# Exploring a nanobody interface on a RelE/ParE family toxin

The surface covered by our nanobody lay where the N-terminal helices of its target met a stretch of β-strand, a patch of hydrophobic side chains bordered by charged ones. That target was a bacterial RelE/ParE family toxin from a type II toxin-antitoxin system.

Target sequence: MDKIEKALRKLSPAERKSIKAVLRKIIKREIEGLDIKKLKGRGDIFRVRKGNIRIIYRVNNGETHILNISRRNEQTYDL

Starting nanobody: EVQLLESGGGEVQPGGSLRLSCAASGFTFFLYSMSWYRQAPGKQREWVSTIGLAGKTKYAESVKGRFTISRDNAKNTLYLQMSSLRAEDTAVYYCARLSPKYINPANPGNYDVWGQGTLVTVKP

Here is the predicted structure of the unmutated complex.
């Protein structure tokens, strides 16, 4: 099981549904209203927050890569 | 259980068309780049095409303009529309899931799930 699937399985059913909705928006570039911040020192890496959950992702050449999904209390900066 | 199941293979005349499907289950399909590979008898697996999360497509030079990869995330299904088929397209076609660790789709070692394959035969 890869890292992203493992992270999704740790979420509650309600959290998982909510995070999947955010992931679909990120992939479609429908980012209006999302709590997005560009990570310092990286022009292509972004963080989205939804409640206590963070999503780290990269956008490169029109393609999206999901790098990490974690709770605020977890170490998220070891990409 | 994570599974990929190809279908749609068969026999076709030169110049003909086939549509392959790959049904995915046991994982969150829309989060993965997906590819088609093929293997002719006695040859190594060859990359054919890839589609990314955002729908960006890439093709091997040998199939550009003849094959179209697509995905339906609501149905968890990957497709390959093949047209203008030639004898050299005869192969077992495999659906494959690109590991999120990797970006290069043309390296078969970067794939963590493979289907069983579906045979496409282009008659001489």
């Amino acid at each position: 099981m890869d890292k992203i699937e493992k992270a999704l399985r740790k979420l509650s059913p309600a959290e998982r549904k909510s995070i999947k909705a955010v992931l679909r928006k990120i992939i479609k570039r429908e980012i209006e209203g999302l709590d997005i911040k560009k990570l310092k020192g990286r022009g292509d890496i972004f963080r989205v927050r939804k409640g206590n959950i963070r999503i780290i992702y990269r956008v490169n050449n029109g393609e999206t890569h999901i790098l990490n999904i974690s709770r605020r209390n977890e170490q998220t900066y070891d990409l | 259980e994570v599974q990929l199941l190809e279908s749609g293979g068969g026999e076709v005349q030169p110049g003909g068309s086939l549509r392959l499907s790959c049904a995915a289950s046991g994982f969150t399909f829309f989060l993965y780049s997906m590819s088609w590979y093929r293997q002719a008898p006695g040859k190594q697996r060859e990359w054919v095409s890839t589609i990314g999360l955002a729908g960006k497509t890439k093709y091997a030079e040998s199939v550009k303009g003849r094959f179209t990869i697509s995905r339906d995330n609501a149905k968890n299904t990957l497709y390959l529309q093949m047209s203008s088929l030639r004898a050299e397209d005869t192969a077992v076609y495999y659906c494959a899931r690109l590991s999120p660790k990797y970006i290069n789709p043309a390296n078969p070692g970067n794939y963590d799930v493979w289907g069983q394959g579906t045979l496409v035969t282009v008659k001489p």

Every structure and binding outcome here was predicted by computer, and none was measured. Residues were numbered sequentially along each chain, without an antibody numbering scheme.

At the start, the binder's CDR1 lay against the helices, CDR2 reached the strand around target Glu63, and CDR3 approached target Asp2. Each design was made from the current lead, the best so far, and compared with it.

## p.Phe30Ile, p.Tyr32Val and p.Arg97Leu

The first design combined p.Phe30Ile and p.Tyr32Val in CDR1 with p.Arg97Leu in CDR3, and it ranked far worse. Binder Phe30 had rested against target Lys20, Leu23, Arg24 and Ile27, while binder Tyr32 and Arg97 had held target Asp2 through a hydrogen bond and a salt bridge. Aliphatic replacements could supply neither polar interaction, but no reliable complex emerged to show which loss mattered.

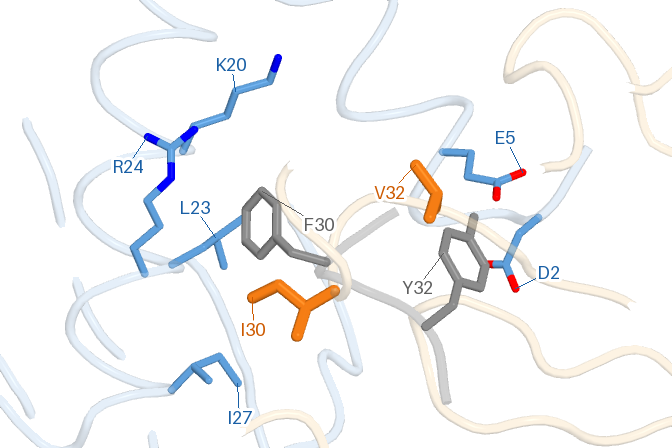
Binder p.Phe30Ile and p.Tyr32Val, old side chains gray and new ones orange, with target Asp2, Leu23, Arg24 and Ile27 in blue. Here and below, any dashes link polar atoms that lie close in one sampled model; the text follows the consensus of the predictions, so the two can differ.

## p.Leu31Val and p.Gly52Arg

Predicted binding was reduced by p.Leu31Val in CDR1 with p.Gly52Arg in CDR2. Valine still touched target Leu23, and arginine formed a salt bridge with target Glu63, which glycine had only grazed. Binder Thr28 gained contact with target Leu8, but binder Arg97 lost its bridge to target Asp2, perhaps a poor exchange of ion pairs.

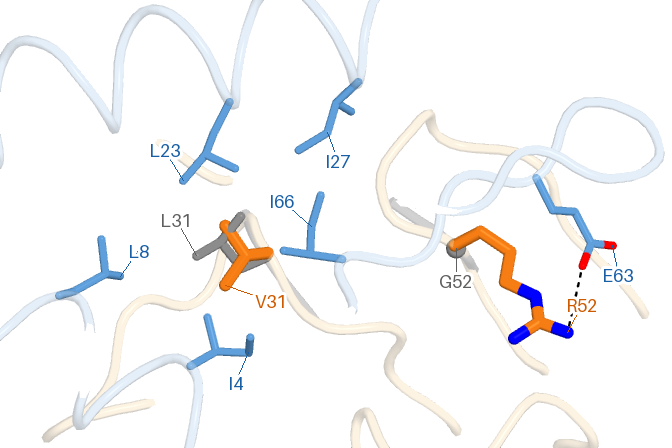
Binder p.Leu31Val and p.Gly52Arg with target Leu8, Leu23 and Glu63.

## p.Phe30Gln and p.Leu31Ile

The CDR1 pair p.Phe30Gln and p.Leu31Ile had a strongly negative predicted effect. Both original residues had leaned on target Leu23, and the mutant could not be placed with confidence. Polar glutamine was plausibly a poor substitute for an aromatic ring there, although the two mutations were not separated.

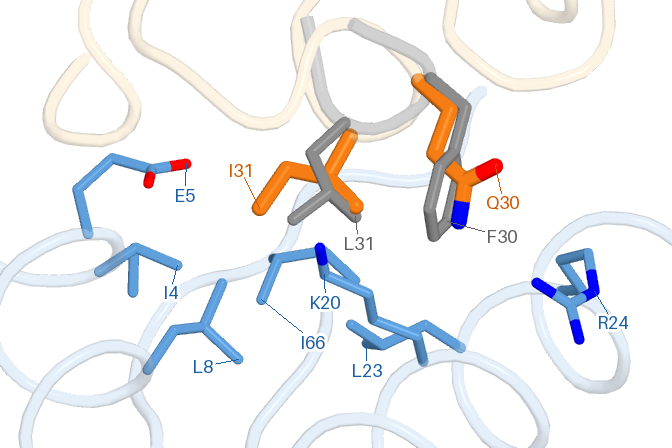
Binder p.Phe30Gln and p.Leu31Ile with target Lys20, Leu23 and Arg24.

## p.Leu31Val and p.Leu53Met

With p.Leu31Val and the CDR2 mutation p.Leu53Met, predicted binding was essentially unchanged. Valine again met target Leu23. Methionine kept leucine's contacts with target Ile27 and Ile66 and its backbone hydrogen bond to target Glu63, while also reaching target Thor64 and His65. The extra contact brought no clear gain, and neither mutation was kept. Valine's tolerance here pointed toward binder Arg52 as the earlier liability.

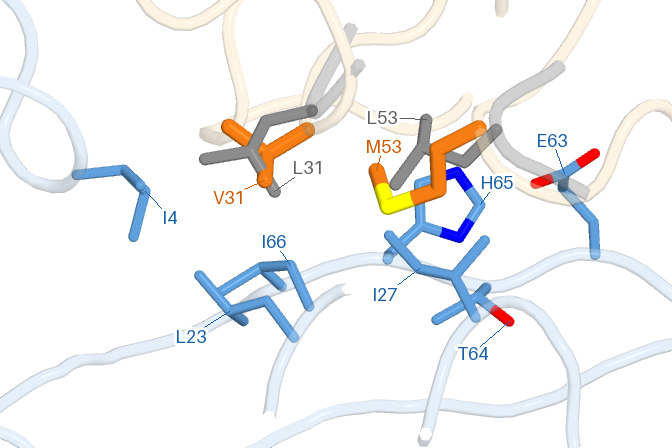
Binder p.Leu31Val and p.Leu53Met with target Leu23, Ile27, Thr64, His65 and Ile66.

## p.Leu53Val and p.Gly55Asn

Predicted affinity decreased when CDR2 took p.Leu53Val and p.Gly55Asn. The shorter valine retained target Ile27 and the backbone bond to target Glu63, but no longer reached target Ile66. Asparagine, like glycine, merely brushed that glutamate. The lost hydrophobic contact therefore seemed the likelier cause.

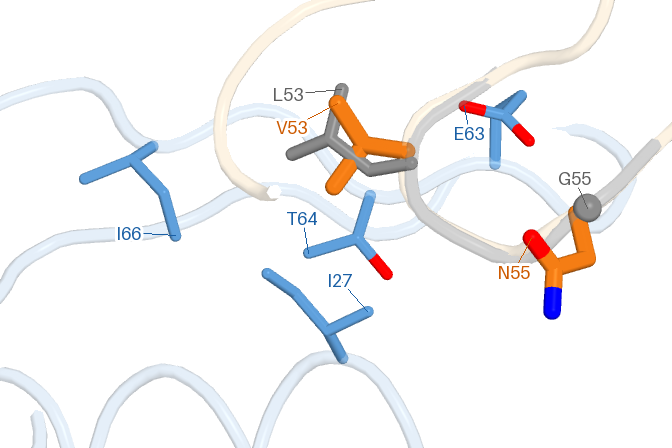
Binder p.Leu53Val and p.Gly55Asn with target Ile27, Glu63 and Ile66.

## p.Ser33Thr and p.Ala54Ser

Together, p.Ser33Thr in CDR1 and p.Ala54Ser in CDR2 were predicted to be harmless, though no better. Binder position 33 made no lasting target contact with either side chain. Binder position 54 traded a backbone hydrogen bond to target Glu63 for a bond to the backbone of target Gly62, apparently an even exchange. The starting nanobody remained the current lead.

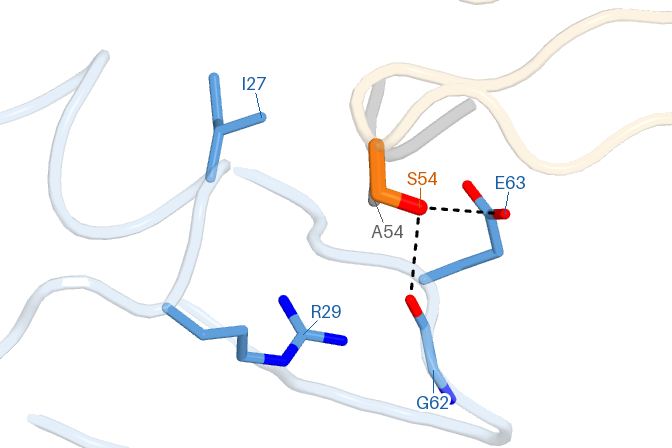
Binder p.Ala54Ser with target Gly62 and Glu63.

## p.Phe30Trp and p.Leu31Gln

The design carrying p.Phe30Trp and p.Leu31Gln ranked much worse. The original pair had covered target Leu23, and no trustworthy pose was found for the new one. Tryptophan preserved aromatic character, whereas glutamine put an amide at a hydrophobic contact, but this design alone could not assign the blame.

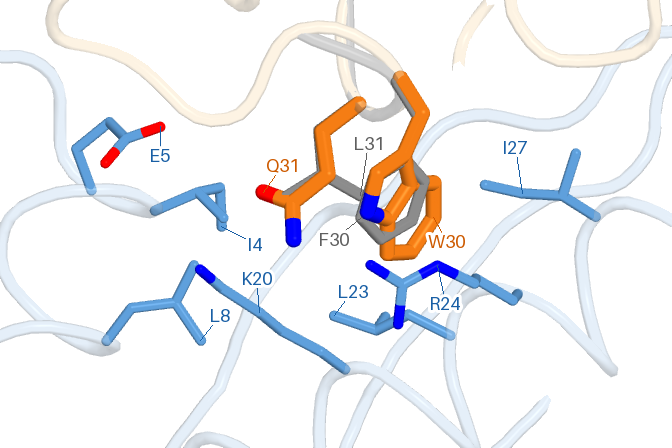
Binder p.Phe30Trp and p.Leu31Gln, laid onto the earlier design's pose, with target Lys20, Leu23, Arg24 and Ile27.

## p.Phe30Asp, p.Leu31Val and p.Lys56His

Combining p.Phe30Asp, p.Leu31Val and p.Lys56His sharply reduced predicted binding, leaving no dependable model of the complex. In CDR2, binder Lys56 had hydrogen-bonded to the backbone of target Asn61 and lain against target Glu63. Histidine may have lacked that reach, and burying aspartate against target Leu23 and Ile27 would probably have been costly. The valine had already been tolerated once.

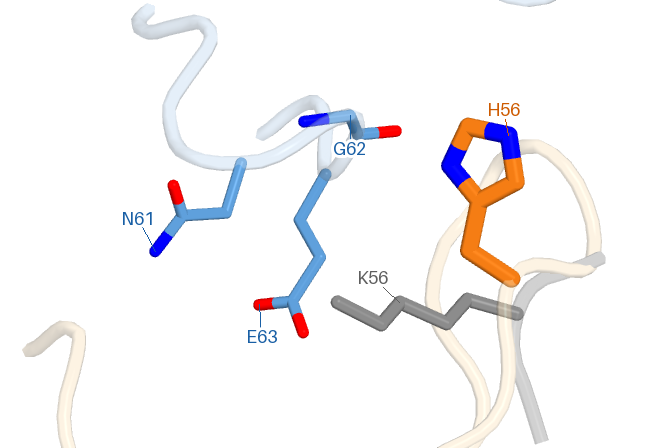
Binder p.Lys56His with target Asn61, Gly62 and Glu63.

## p.Phe30Tyr and p.Pro100His

The predicted effect of p.Phe30Tyr with the CDR3 mutation p.Pro100His was negative. Tyrosine kept target Arg24 and Ile27 but let go of target Lys20 and Leu23. Histidine touched target Ile4 where proline had touched target Asp2, and binder Arg97 lost its salt bridge. Either disturbance could have accounted for the decline.

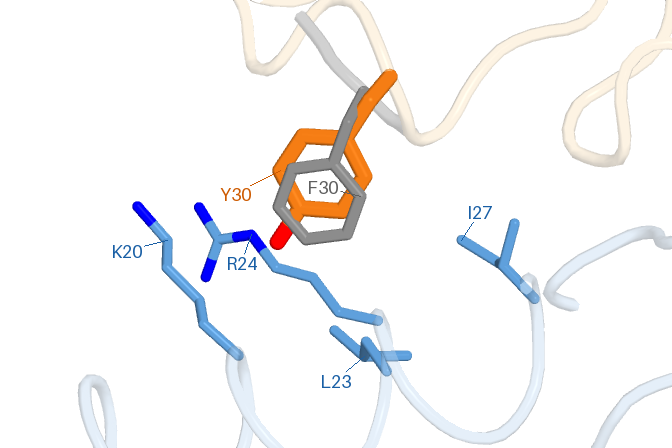
Binder p.Phe30Tyr with target Lys20, Leu23, Arg24 and Ile27.

## p.Thr28Val and p.Phe30Met

In CDR1, p.Thr28Val with p.Phe30Met was predicted to be very harmful. Valine kept the backbone hydrogen bond to target Glu5 but lacked the hydroxyl for threonine's side-chain bond. Methionine missed target Ile27, which the ring had covered. Binder Tyr32 and Arg97 also lost their bonds to target Asp2, suggesting that the disruption had spread.

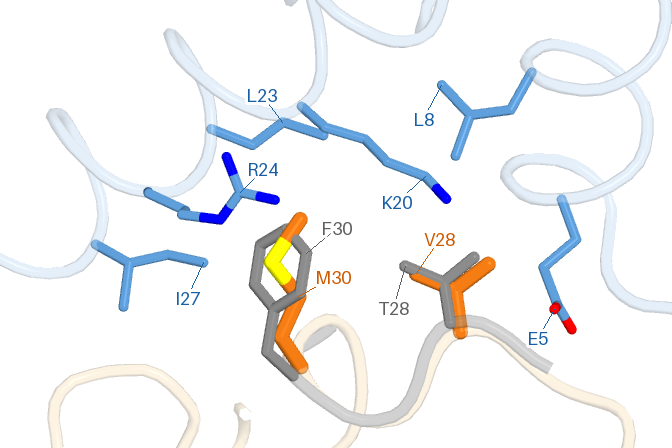
Binder p.Thr28Val and p.Phe30Met with target Glu5, Leu23 and Ile27.

## p.Phe30Trp and p.Tyr32Lys

Predicted binding was improved by p.Phe30Trp with p.Tyr32Lys, and this design became the current lead. Tryptophan covered target Lys20, Leu23, Arg24 and Ile27, just as phenylalanine had. Lysine replaced tyrosine's hydrogen bond to target Asp2 with a salt bridge, plausibly a better match for that acidic corner.

Elsewhere, binder Asp112 no longer sat near the like charge of target Asp2, binder Phe27 gained contact with that target residue, and binder Lys101 made a backbone bond to target Arg58. Binder Thr28 lost its backbone bond to target Glu5. Neither mutation could be credited alone, but tryptophan evidently could fit, casting suspicion on its earlier partner, binder Gln31.

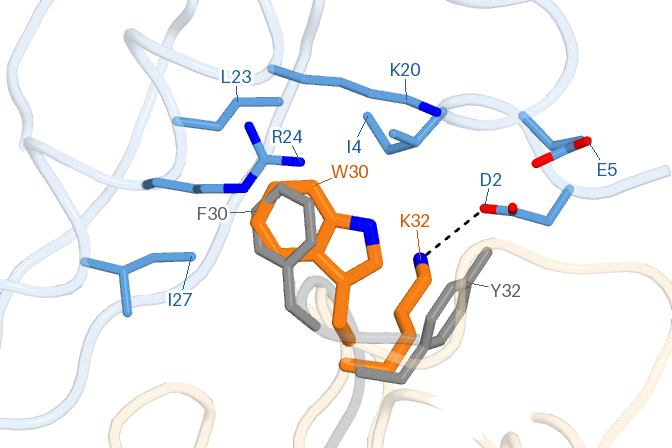
Binder p.Phe30Trp and p.Tyr32Lys with target Asp2, Lys20, Leu23, Arg24 and Ile27.

## p.Thr28Ser and p.Ile103Thr

Adding p.Thr28Ser and, in CDR3, p.Ile103Thr increased predicted affinity, so both were carried forward. Serine gave up the hydrogen bond to target Glu5 and only skimmed the surface. Binder Thr103 kept isoleucine's contact with target Asn60 but lost target Arg58. Although binder Lys56 settled against target Glu63 again, the contacts did not readily explain the gain.

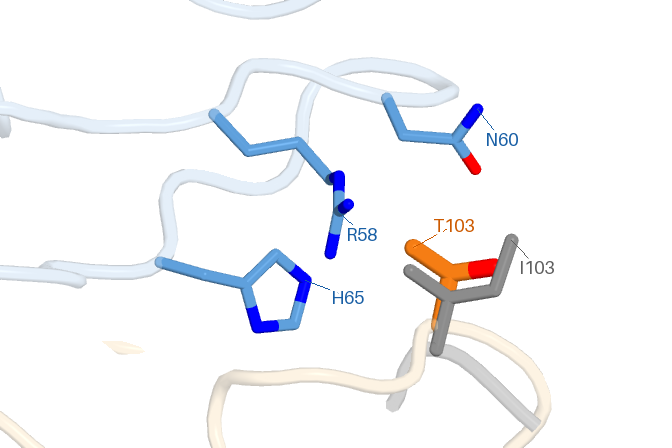
Binder p.Ile103Thr with target Arg58, Asn60 and His65.

## p.Lys101Gly and p.Thr103Asn

The CDR3 mutations p.Lys101Gly and p.Thr103Asn ranked far worse than the current lead. Glycine retained the backbone bond to target Arg58, and asparagine still met target Asn60. Neighbouring binder Pro100, however, lost its own backbone bond to that arginine. Glycine may have loosened the loop, though this remained an inference.

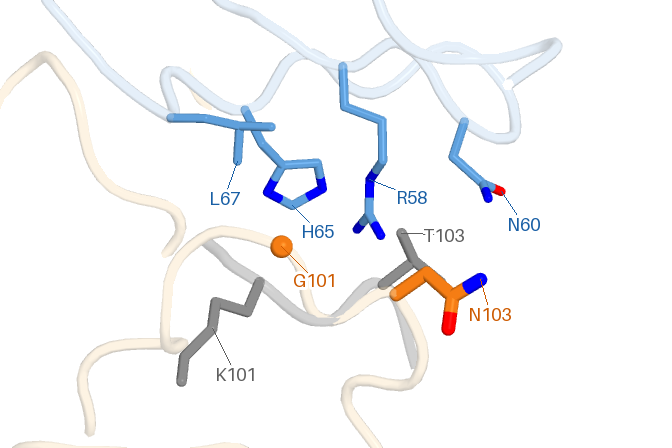
Binder p.Lys101Gly and p.Thr103Asn with target Arg58 and Asn60.

## p.Ser28Thr, p.Lys101Asp and p.Tyr102Pro

Predicted affinity decreased steeply with p.Ser28Thr, p.Lys101Asp and p.Tyr102Pro. Locally, everything looked attractive: threonine hydrogen-bonded to target Glu5, aspartate formed a salt bridge with target Arg58, and proline pressed against target His65, which tyrosine had scarcely reached. But the backbone bonds from binder positions 100 and 101 to target Arg58 vanished. Binder Phe27 also left target Asp2, and binder Leu31 left target Ile66. Those losses apparently outweighed the new contacts.

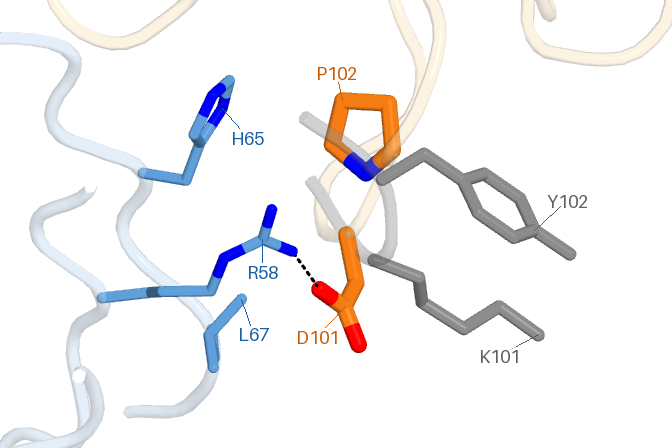
Binder p.Lys101Asp and p.Tyr102Pro with target Arg58, His65 and Leu67.

## p.Phe27Lys and p.Gly52Lys

Two lysines, from p.Phe27Lys in CDR1 and p.Gly52Lys in CDR2, were predicted to be severely harmful. Binder Phe27 had touched target Asp2 and made a backbone bond to target Glu5, while binder Gly52 had sat beside target Glu63. Despite these acidic neighbours, no convincing bound arrangement appeared. As with arginine earlier, position 52 may have accommodated a long side chain poorly.

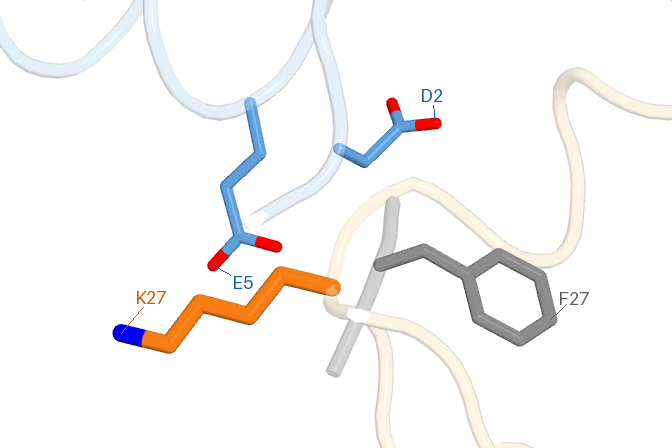
Binder p.Phe27Lys, laid onto the earlier design's pose, with target Asp2 and Glu5.

## p.Gly26Thr and p.Ser28Arg

For p.Gly26Thr and p.Ser28Arg in CDR1, the predicted effect was strongly negative. Both positions made only glancing contact near the target's N-terminus, before and after. The losses lay farther away, where binder Trp30, Leu31 and Lys56 parted from target Arg24, Ile66 and Glu63, respectively. The added bulk may have shifted how the nanobody sat.

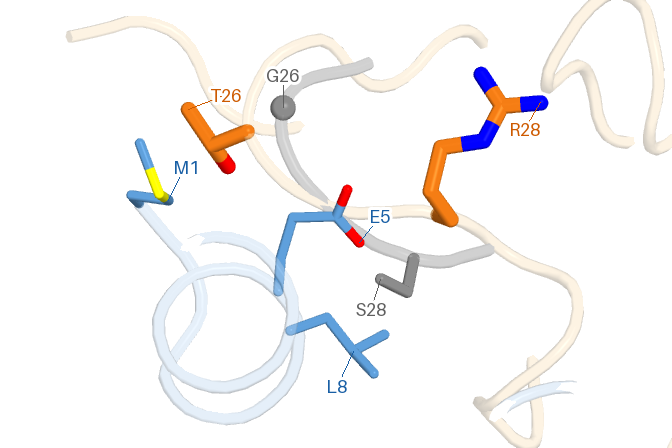
Binder p.Gly26Thr and p.Ser28Arg with target Met1, Glu5 and Leu8.

## p.Phe27Leu, p.Ser28Thr and p.Lys101Arg

The design with p.Phe27Leu, p.Ser28Thr and p.Lys101Arg ranked better and became the current lead. Leucine kept the backbone bond to target Glu5 and nestled against target Glu5 and Arg9 instead of target Asp2. Where serine had hardly engaged, threonine hydrogen-bonded to target Asp2 and contacted target Ile4 and Glu5. Arginine preserved lysine's charge and its backbone bond to target Arg58. A closer CDR1 fit was a reasonable explanation, though no mutation was tested alone.

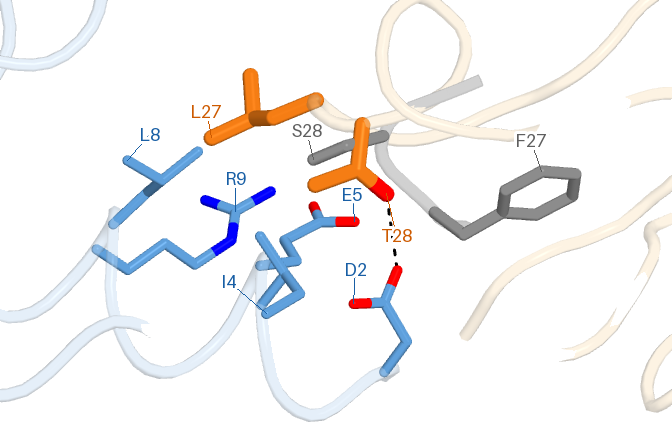
Binder p.Phe27Leu and p.Ser28Thr with target Asp2, Ile4, Glu5 and Arg9.

## What the target asked of a binder

That last design was the best overall and ranked far better than the start, with a confidently predicted interface. It carried p.Phe27Leu, p.Phe30Trp, p.Tyr32Lys, p.Lys101Arg and p.Ile103Thr, while position 28 had returned to threonine.

Final nanobody: EVQLLESGGGEVQPGGSLRLSCAASGLTFWLKSMSWYRQAPGKQREWVSTIGLAGKTKYAESVKGRFTISRDNAKNTLYLQMSSLRAEDTAVYYCARLSPRYTNPANPGNYDVWGQGTLVTVKP

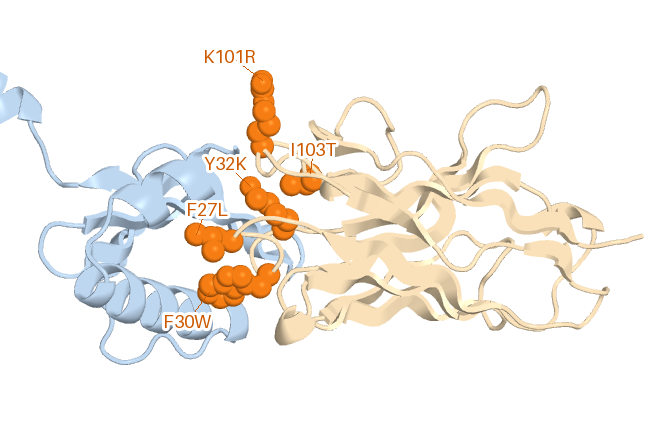
The whole final complex, target pale blue and binder pale orange, with side chains that differed from the start as orange spheres.

The predictions favored a hydrophobic centre: tryptophan or phenylalanine at binder position 30 across target Lys20, Leu23, Arg24 and Ile27, leucine or valine at binder position 31, and leucine or methionine at binder position 53, long enough to reach target Ile66. Around target Asp2 and Glu5, they favored positive charge from binder Lys32 and Arg97, a small hydroxyl residue at position 28 and a hydrophobic one at 27. Along the target's strands, they favored keeping binder Lys56, threonine at 103, and lysine or arginine at 101 with its backbone bond to target Arg58.

They disfavored designs with nonaromatic residues at binder position 30, glutamine at 31, long basic residues at 52, glycine or aspartate at 101, or added bulk at 26 and 28, although each warning came from combined mutations. A new salt bridge brought no predicted benefit when established bonds to target Asp2 or Arg58 were lost along the way.